User: My target is an EthD family reductase from Cobetia crustatorum: MIKVNVLYPNGPQATFDFDYYRNTHLPLVAELLGDALQDKHVEMGLDASPGGEKAPYIAIGSLYFATVEAFHASLGPHAEQLMADVINFTNTQPSFQVSELL

The starting nanobody is: QVQLQESGGGLVQPGGSLRLSCAASGSLLRFYAVGWYRQAPGKQRELVAAISSSGGTDYADSVKGRFTISRDNAKNTVYLQMNSLKPEDTAVYYCTAFRLSTMTLYWGQGTQVTVSS

The predicted pose of the binder on its target:
């Protein structure tokens, strides 16, 4: 199983609309990627590190796929549309981590 | 970093034509999928036309047959030829450059197109 983390960096000016992400963006991801997407969720960053530091990410999106091939094949045709939607919920530039669940 | 600058917008009468240009600096557009988006007042930003790095094109249904996207890699520029313009084409038009390998989307500043008699 493959996990794709979409990492939205935190900062003094960072904003994130969790209602839009949960109610609009994630449903759009599920519609476009179809059956290749096995699960999805979003995590809100908390300023609760042991040292009291601010969360490094204001939000983390999580997407799950069976394989890297399934991820690439489903995302490729829709990647630009999904990235174009980012301005509707955040002023941050996301980064991506693709990982295998052990 | 890619910087995008649109030009060629303006006021035109219904049935008229405009050609938008999107000039890039900081990187070569040949490595990018390039798109034109538009946003009318009170509406969401929508895809109008796109051209892949390999030259494949796609158009919104509302502009098929009237708009043509083209790429000039030697000038590091992408064009949108807009013919048979209608009042409903009135919007700010934005150029984009997208690179799938980095999942990075760059936006231009926008150029106003106004179709009015």
């Amino acid at each position: 199983m493959i996990k794709v983390n979409v990492l939205y960096p935190n900062g003094p000016q960072a904003t994130f609309d969790f209602d839009y992400y949960r109610n609009t963006h994630l449903p759009l991801v599920a519609e476009l990627l179809g059956d290749a997407l096995q699960d999805k969720h979003v995590e809100m960053g908390l300023d609760a590190s042991p040292g009291g530091e601010k969360a490094p990410y204001i939000a983390i999106g999580s997407l799950y796929f069976a394989t890297v091939e399934a991820f690439h094949a489903s995302l490729g045709p829709h990647a630009e549309q999904l990235m174009a939607d980012v301005i509707n919920f955040t002023n941050t530039q996301p980064s991506f981590q693709v990982s295998e669940l052990l | 970093q890619v910087q995008l600058q649109e030009s060629g917008g303006g006021l035109v009468q219904p049935g008229g034509s405009l050609r938008l240009s999107c000039a890039a600096s900081g990187s070569l557009l040949r490595f990018y999928a390039v798109g034109w988006y538009r946003q009318a007042p009170g509406k969401q930003r929508e895809l109008v036309a796109a051209i892949s790095s390999s030259g494949g094109t796609d158009y919104a249904d509302s502009v098929k047959g009237r708009f043509t996207i083209s790429r000039d890699n030697a000038k590091n520029t992408v064009y949108l030829q807009m013919n048979s313009l209608k009042p409903e084409d009135t919007a700010v038009y934005y150029c984009t450059a997208f690179r799938l390998s980095t999942m990075t989307l760059y936006w231009g500043q926008g150029t106003q197109v106004t179709v009015s008699s």

How does it sit?

Reply: All structures and outcomes here are computed predictions rather than measurements. Numbering runs sequentially along each chain, without an antibody scheme.

The binder covers a largely nonpolar, helical patch. In CDR3, Phe98, Leu100, Met103 and Leu105 meet target residues between Leu75 and Ala84, and Met103 also reaches the target's strand residue Phe96. From the framework, Tyr37, Arg45 and Trp107 cover the target's Ala84 and Ile87.

User: The first trial makes T96A and F98L in the binder. Thr96 grazes the target's Glu80, and Phe98 rests on its Ala79, Glu80 and Met83. What happens?

Reply: The pair is expected to hurt, and the variant has no reliable placement. Leucine may cover less of the helix than a flat ring, though either substitution could be responsible.

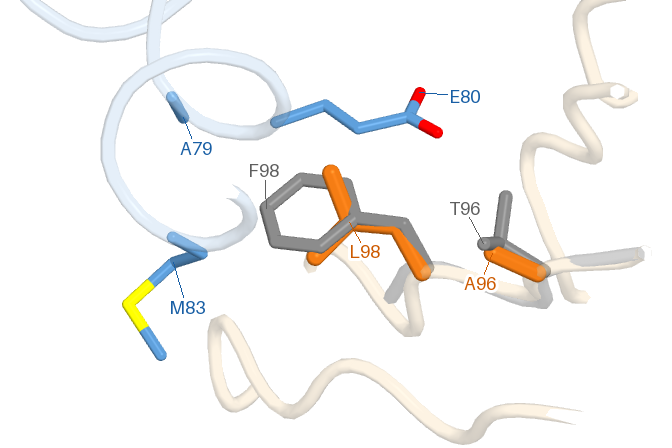
F98L and T96A overlaid on the earlier pose near Ala79, Glu80 and Met83, with old side chains gray, new ones orange and target residues blue. Dashes in these pictures mark polar contacts in a single prediction; the text goes by what most predictions agree on, which may be fewer bonds.

User: What about G35R with T104A? Gly35 in CDR1 has no steady contact, and Thr104 brushes the target's loop residue Gln93.

Reply: This is expected to hurt, leaving the pose uncertain. Arginine might be too bulky for a glycine's place, but the old contacts explain little.

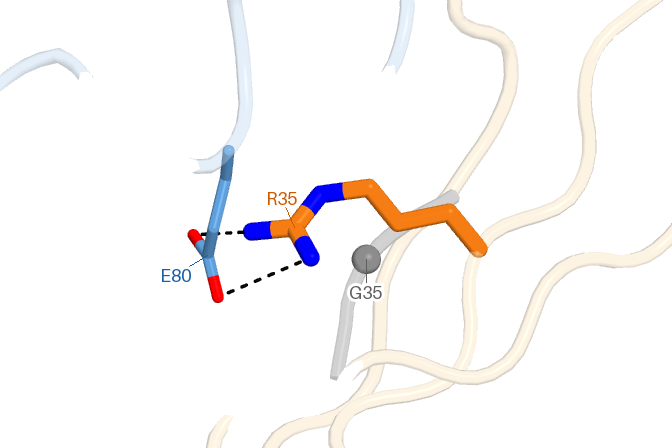
G35R beside the target's Glu80.

User: Next come F98Y and M103S. Both old side chains meet the target's Ala79 and Met83, and Met103 extends to Leu75 and Phe96.

Reply: They are expected to hurt, and no dependable pose emerges. Short, polar serine probably cannot fill methionine's nonpolar site, and tyrosine's added hydroxyl may also fit poorly.

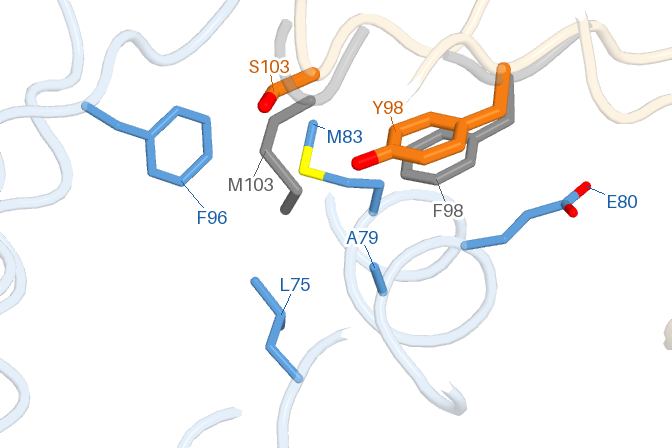
F98Y and M103S overlaid on the earlier pose near the target's Leu75, Ala79, Glu80, Met83 and Phe96.

User: Suppose G35R, at that noncontacting glycine, accompanies F98N, at the ring against the helix.

Reply: Expect that to hurt; the binder's position is unresolved. Asparagine is smaller and more polar than phenylalanine, so it likely shields the target's Met83 poorly. Arg35 may contribute too.

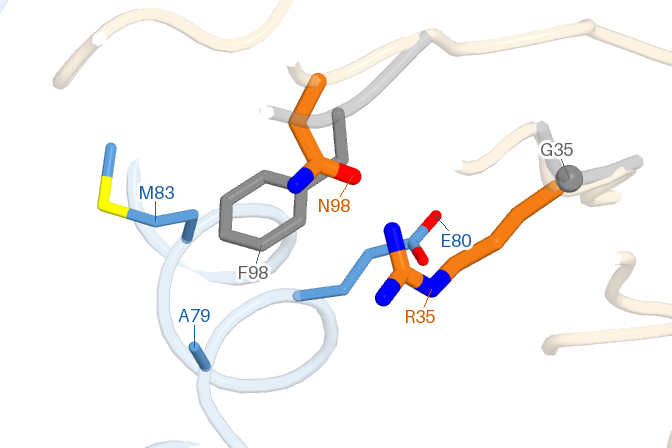
F98N and G35R overlaid on the earlier pose near the target's Ala79, Glu80 and Met83.

User: And A33D with F98R? Ala33 in CDR1 just reaches the target's Glu80, which Phe98 also contacts.

Reply: The combination is expected to hurt, with no trustworthy pose. Aspartate could repel Glu80, while arginine brings charge toward the target's nonpolar Ala79 and Met83.

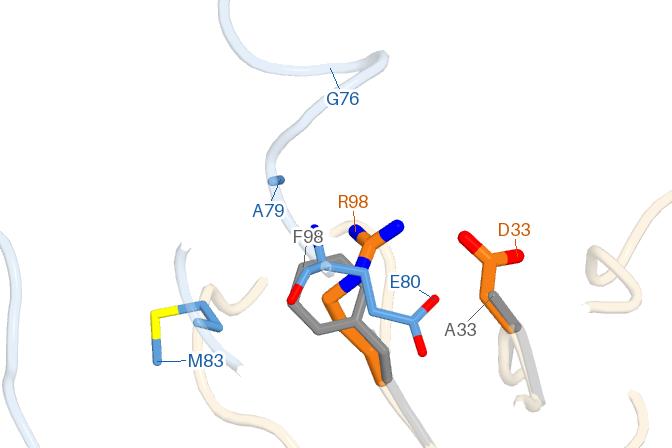
F98R and A33D overlaid on the earlier pose near the target's Gly76, Ala79, Glu80 and Met83.

User: How do G35E, T96E and L100Y fare? Gly35 lacks a steady partner, Thr96 skims the target's Glu80, and Leu100 lies against its Gly76.

Reply: Together they are expected to hurt, and the arrangement becomes uncertain. Added carboxylates near Glu80 are plausibly unfavorable, and tyrosine could crowd the helix at Gly76.

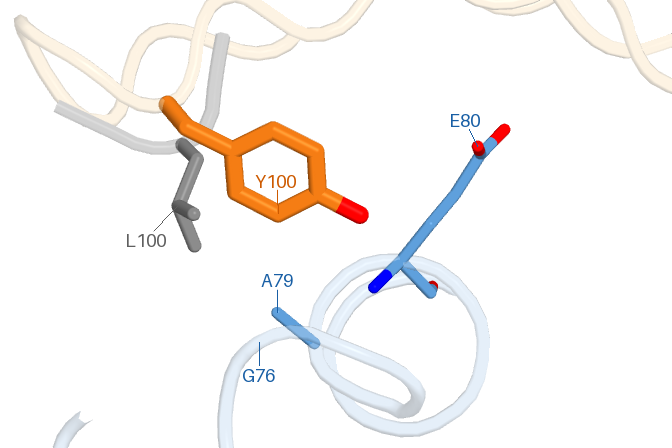
L100Y overlaid on the earlier pose near the target's Gly76, Ala79 and Glu80.

User: Now F31I and A33R, both in CDR1. Phe31 has no steady contact, and Ala33 only grazes the target's Glu80.

Reply: These are expected to help, and this variant becomes the working design. Arg33 lies along Glu80 and forms a salt bridge with it, while Ile31 stays uninvolved and Leu100 loses its contact with the target's Gly76. The charge pairing is the likely benefit, although the substitutions are not tested separately.

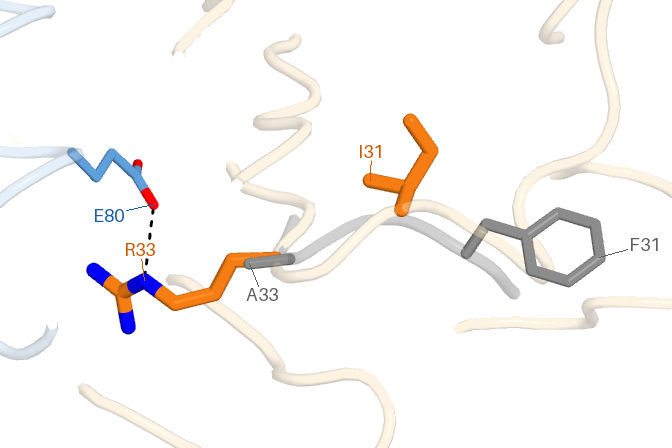
A33R and F31I with the target's Glu80.

User: From there, what do R33K and M103T do? They replace the arginine paired with Glu80 and the methionine spanning the target's Leu75, Ala79, Met83 and Phe96.

Reply: They are expected to hurt badly, leaving no credible pose. Lysine keeps the charge but has less reach and hydrogen-bonding capacity than arginine, and threonine probably underfills the methionine's site.

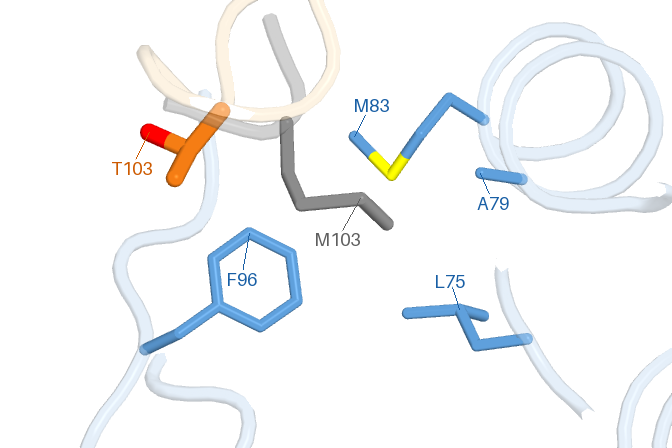
M103T overlaid on the earlier pose near the target's Leu75, Ala79, Met83 and Phe96.

User: Consider F98R with M103I, changing both side chains that share the target's Ala79 and Met83.

Reply: This trial is also expected to hurt greatly, with the placement unresolved. Isoleucine is nonpolar, but its branched shape may not follow methionine's path, and arginine may be a poor substitute for the ring.

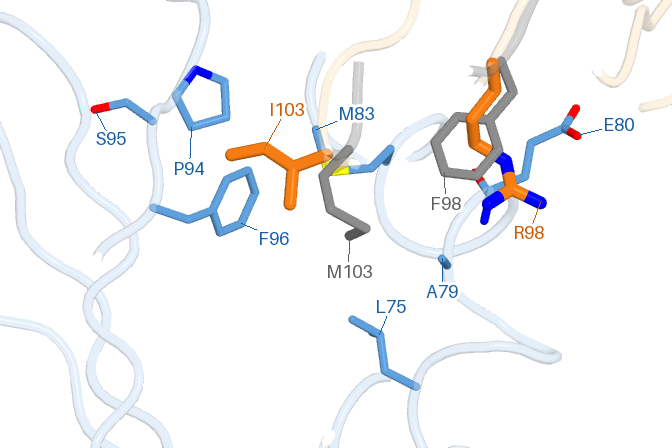
M103I and F98R overlaid on the earlier pose near target residues including Leu75, Glu80, Met83 and Phe96.

User: What of V34M and T104R? Val34 makes no steady contact, and Thr104 lightly meets the target's Gln93.

Reply: The pair is expected to help and joins the working design. Arg104 rests against Gln93 and hydrogen-bonds to it, suggesting that a long polar side chain suits this loop. Met34 has no steady target contact, though it could contribute indirectly.

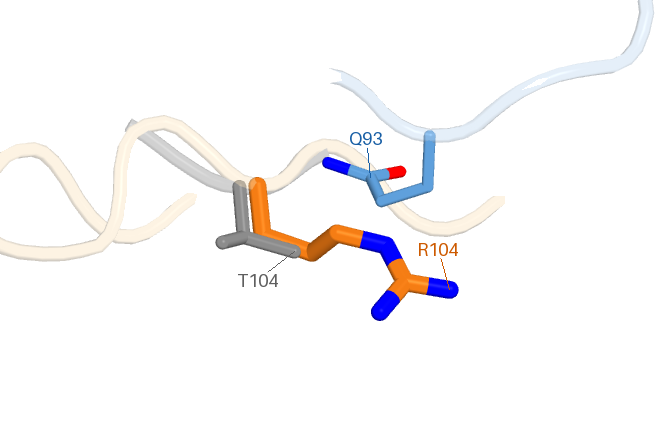
T104R with the target's Gln93.

User: Then R33Y, F98K and L105W? Arg33 pairs with the target's Glu80, Phe98 lies on the helix, and Leu105 contacts its Met83 and Ala84.

Reply: That set is expected to hurt severely, and no pose can be trusted. Tyrosine cannot form the salt bridge, lysine lacks the ring's broad face, and tryptophan may be oversized. Their shares cannot be separated.

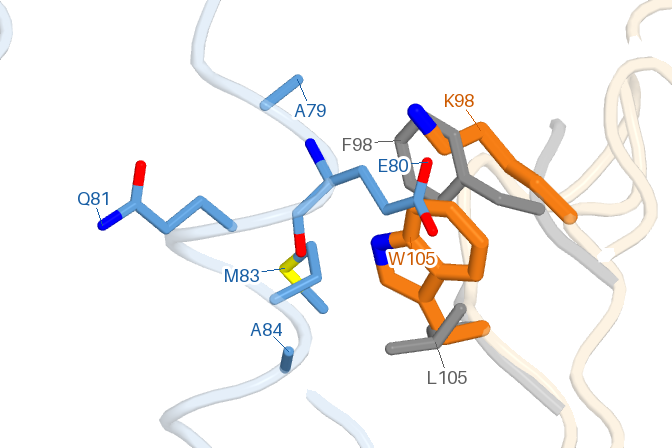
F98K and L105W overlaid on the earlier pose near the target's Ala79, Glu80, Gln81, Met83 and Ala84.

User: How about F98L and L105F, exchanging the ring and the leucine that both contact the target's Met83?

Reply: The exchange is expected to hurt considerably. Leu98 keeps Glu80 but loses Ala79 and Met83. Phe105 retains Met83 and Ala84 and gains a backbone hydrogen bond with Gln93. Arg33 lies closer against Glu80, but a hydrogen bond that the binder's Tyr37 makes to Glu80 in the working design disappears. The gains apparently cannot offset these losses.

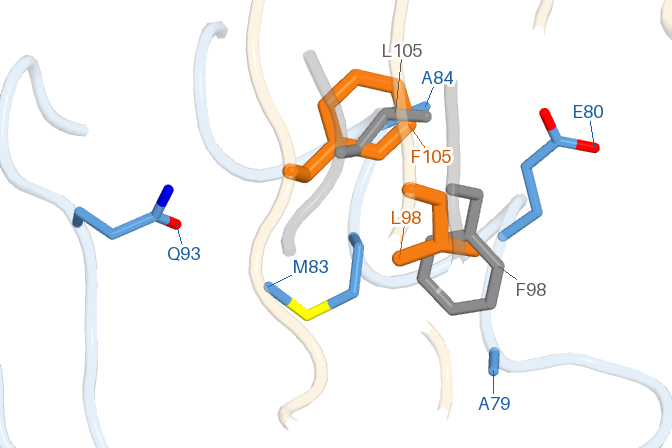
L105F and F98L with the target's Ala79, Glu80, Met83, Ala84 and Gln93.

User: And L105F with T102H? Leu105 sits on the target's Met83 and Ala84, while Thr102 has no steady partner.

Reply: This is expected to hurt. His102 makes no steady contact, and Phe105 adds Glu80 to the leucine's partners. Again Arg33 settles against Glu80 while Tyr37 loses its hydrogen bond. Both Phe105 variants show this shift, so the larger ring may disturb the arrangement around Glu80.

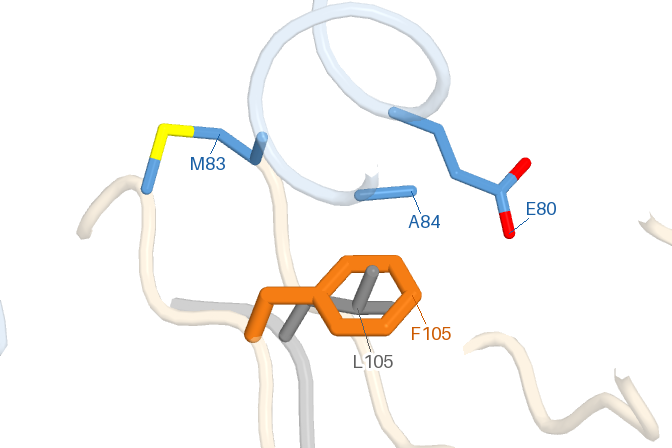
L105F with the target's Glu80, Met83 and Ala84.

User: What if R33K accompanies F98L, altering the salt bridge to Glu80 and the neighboring ring?

Reply: It is expected to hurt a great deal, without a dependable pose. Both replacements keep the general chemistry, so exact reach and shape probably matter at one or both positions.

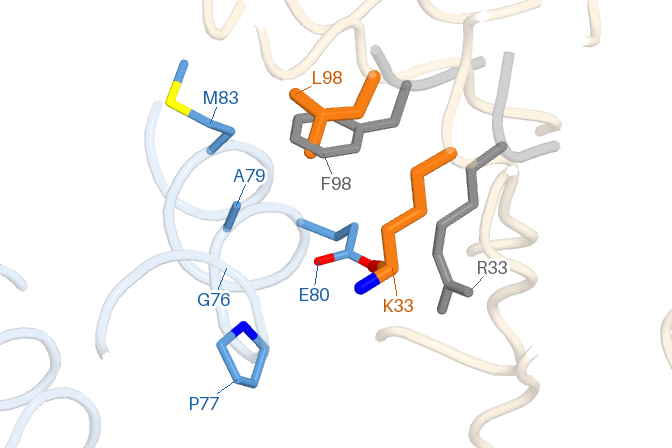
F98L and R33K near the target's Gly76, Pro77, Ala79, Glu80 and Met83.

User: Take F98L with T102R, changing the ring on the helix and a threonine without steady contacts.

Reply: Expect these to hurt substantially, with the pose again uncertain. Every variant lacking Phe98 fares worse, which points to the missing ring, although Arg102 cannot be excluded.

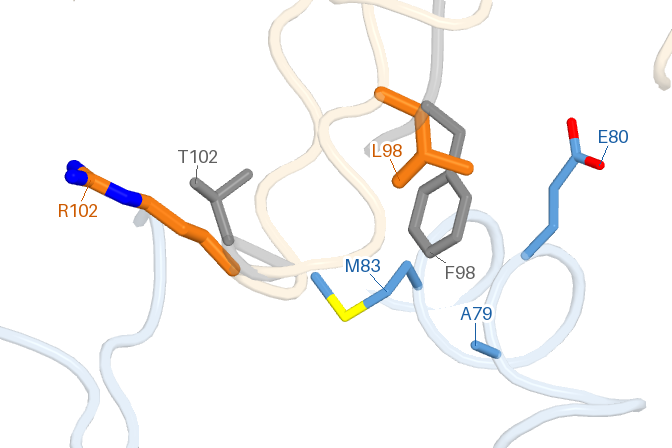
F98L and T102R overlaid on the earlier pose near the target's Ala79, Glu80 and Met83.

User: What about S54G, T96S and S101E? Ser54 in CDR2 and Ser101 in CDR3 have no steady contacts, and Thr96 brushes the target's Glu80.

Reply: They are expected to help, and all enter the working design. Ser96 still just grazes Glu80, and neither Gly54 nor Glu101 engages the target steadily. Elsewhere, framework Gln44 gains a hydrogen bond to the target's Tyr20. A small shift in pose might be responsible, but the substituted residues' contacts do not explain the gain.

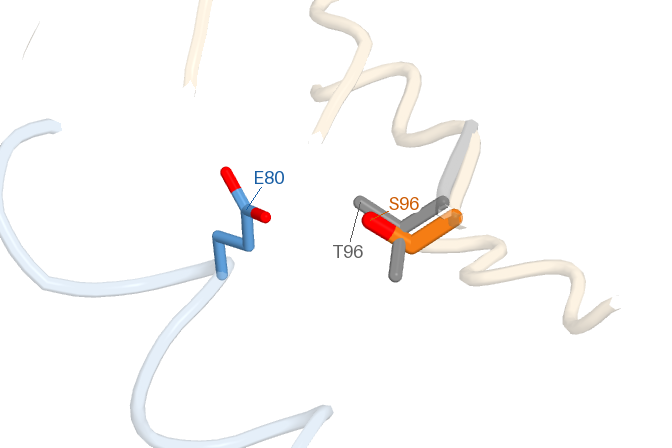
T96S beside the target's Glu80.

User: Which design is best overall?

Reply: The one carrying F31I, A33R, V34M, S54G, T96S, S101E and T104R: QVQLQESGGGLVQPGGSLRLSCAASGSLLRIYRMGWYRQAPGKQRELVAAISSGGGTDYADSVKGRFTISRDNAKNTVYLQMNSLKPEDTAVYYCSAFRLETMRLYWGQGTQVTVSS

It is predicted to be far better than the start, with moderate confidence in its interface. In this model, Leu100 contacts the target's Gly76 again, and Arg104 rests on Gln93 without the earlier hydrogen bond.

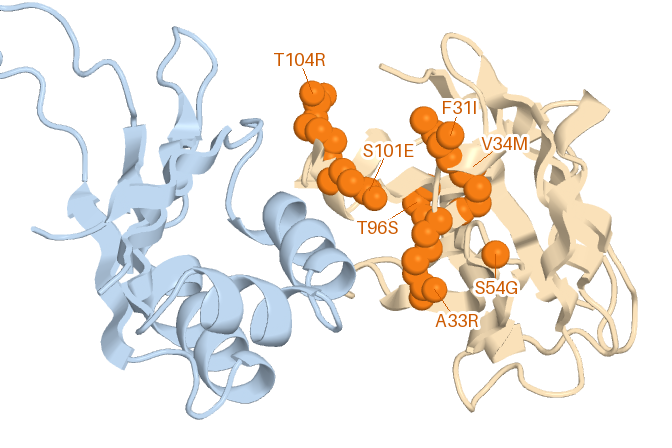
The whole final complex, with the target pale blue, the binder pale orange and side chains differing from the start as orange spheres.

User: So what does this target want from a binder?

Reply: The predictions favor nonpolar coverage of the helical patch: binder Phe98 over Ala79, Glu80 and Met83, flexible Met103 reaching Leu75 and Phe96, Leu105 on Met83 and Ala84, and Leu100 at Gly76. Framework Tyr37, Arg45 and Trp107 extend that coverage across Ala84 and Ile87.

They also favor polar partners around it: Arg33 and Tyr37 for the target's Glu80, Arg104 for Gln93, and Gln44 for Tyr20, with a small residue at binder position 96.

They disfavor replacing Phe98, Met103 or Arg33, enlarging Leu105, putting charged side chains at position 35, and adding acids near the target's Glu80. Every trial combines substitutions, so these preferences are inferences, with the most consistent support for keeping Phe98.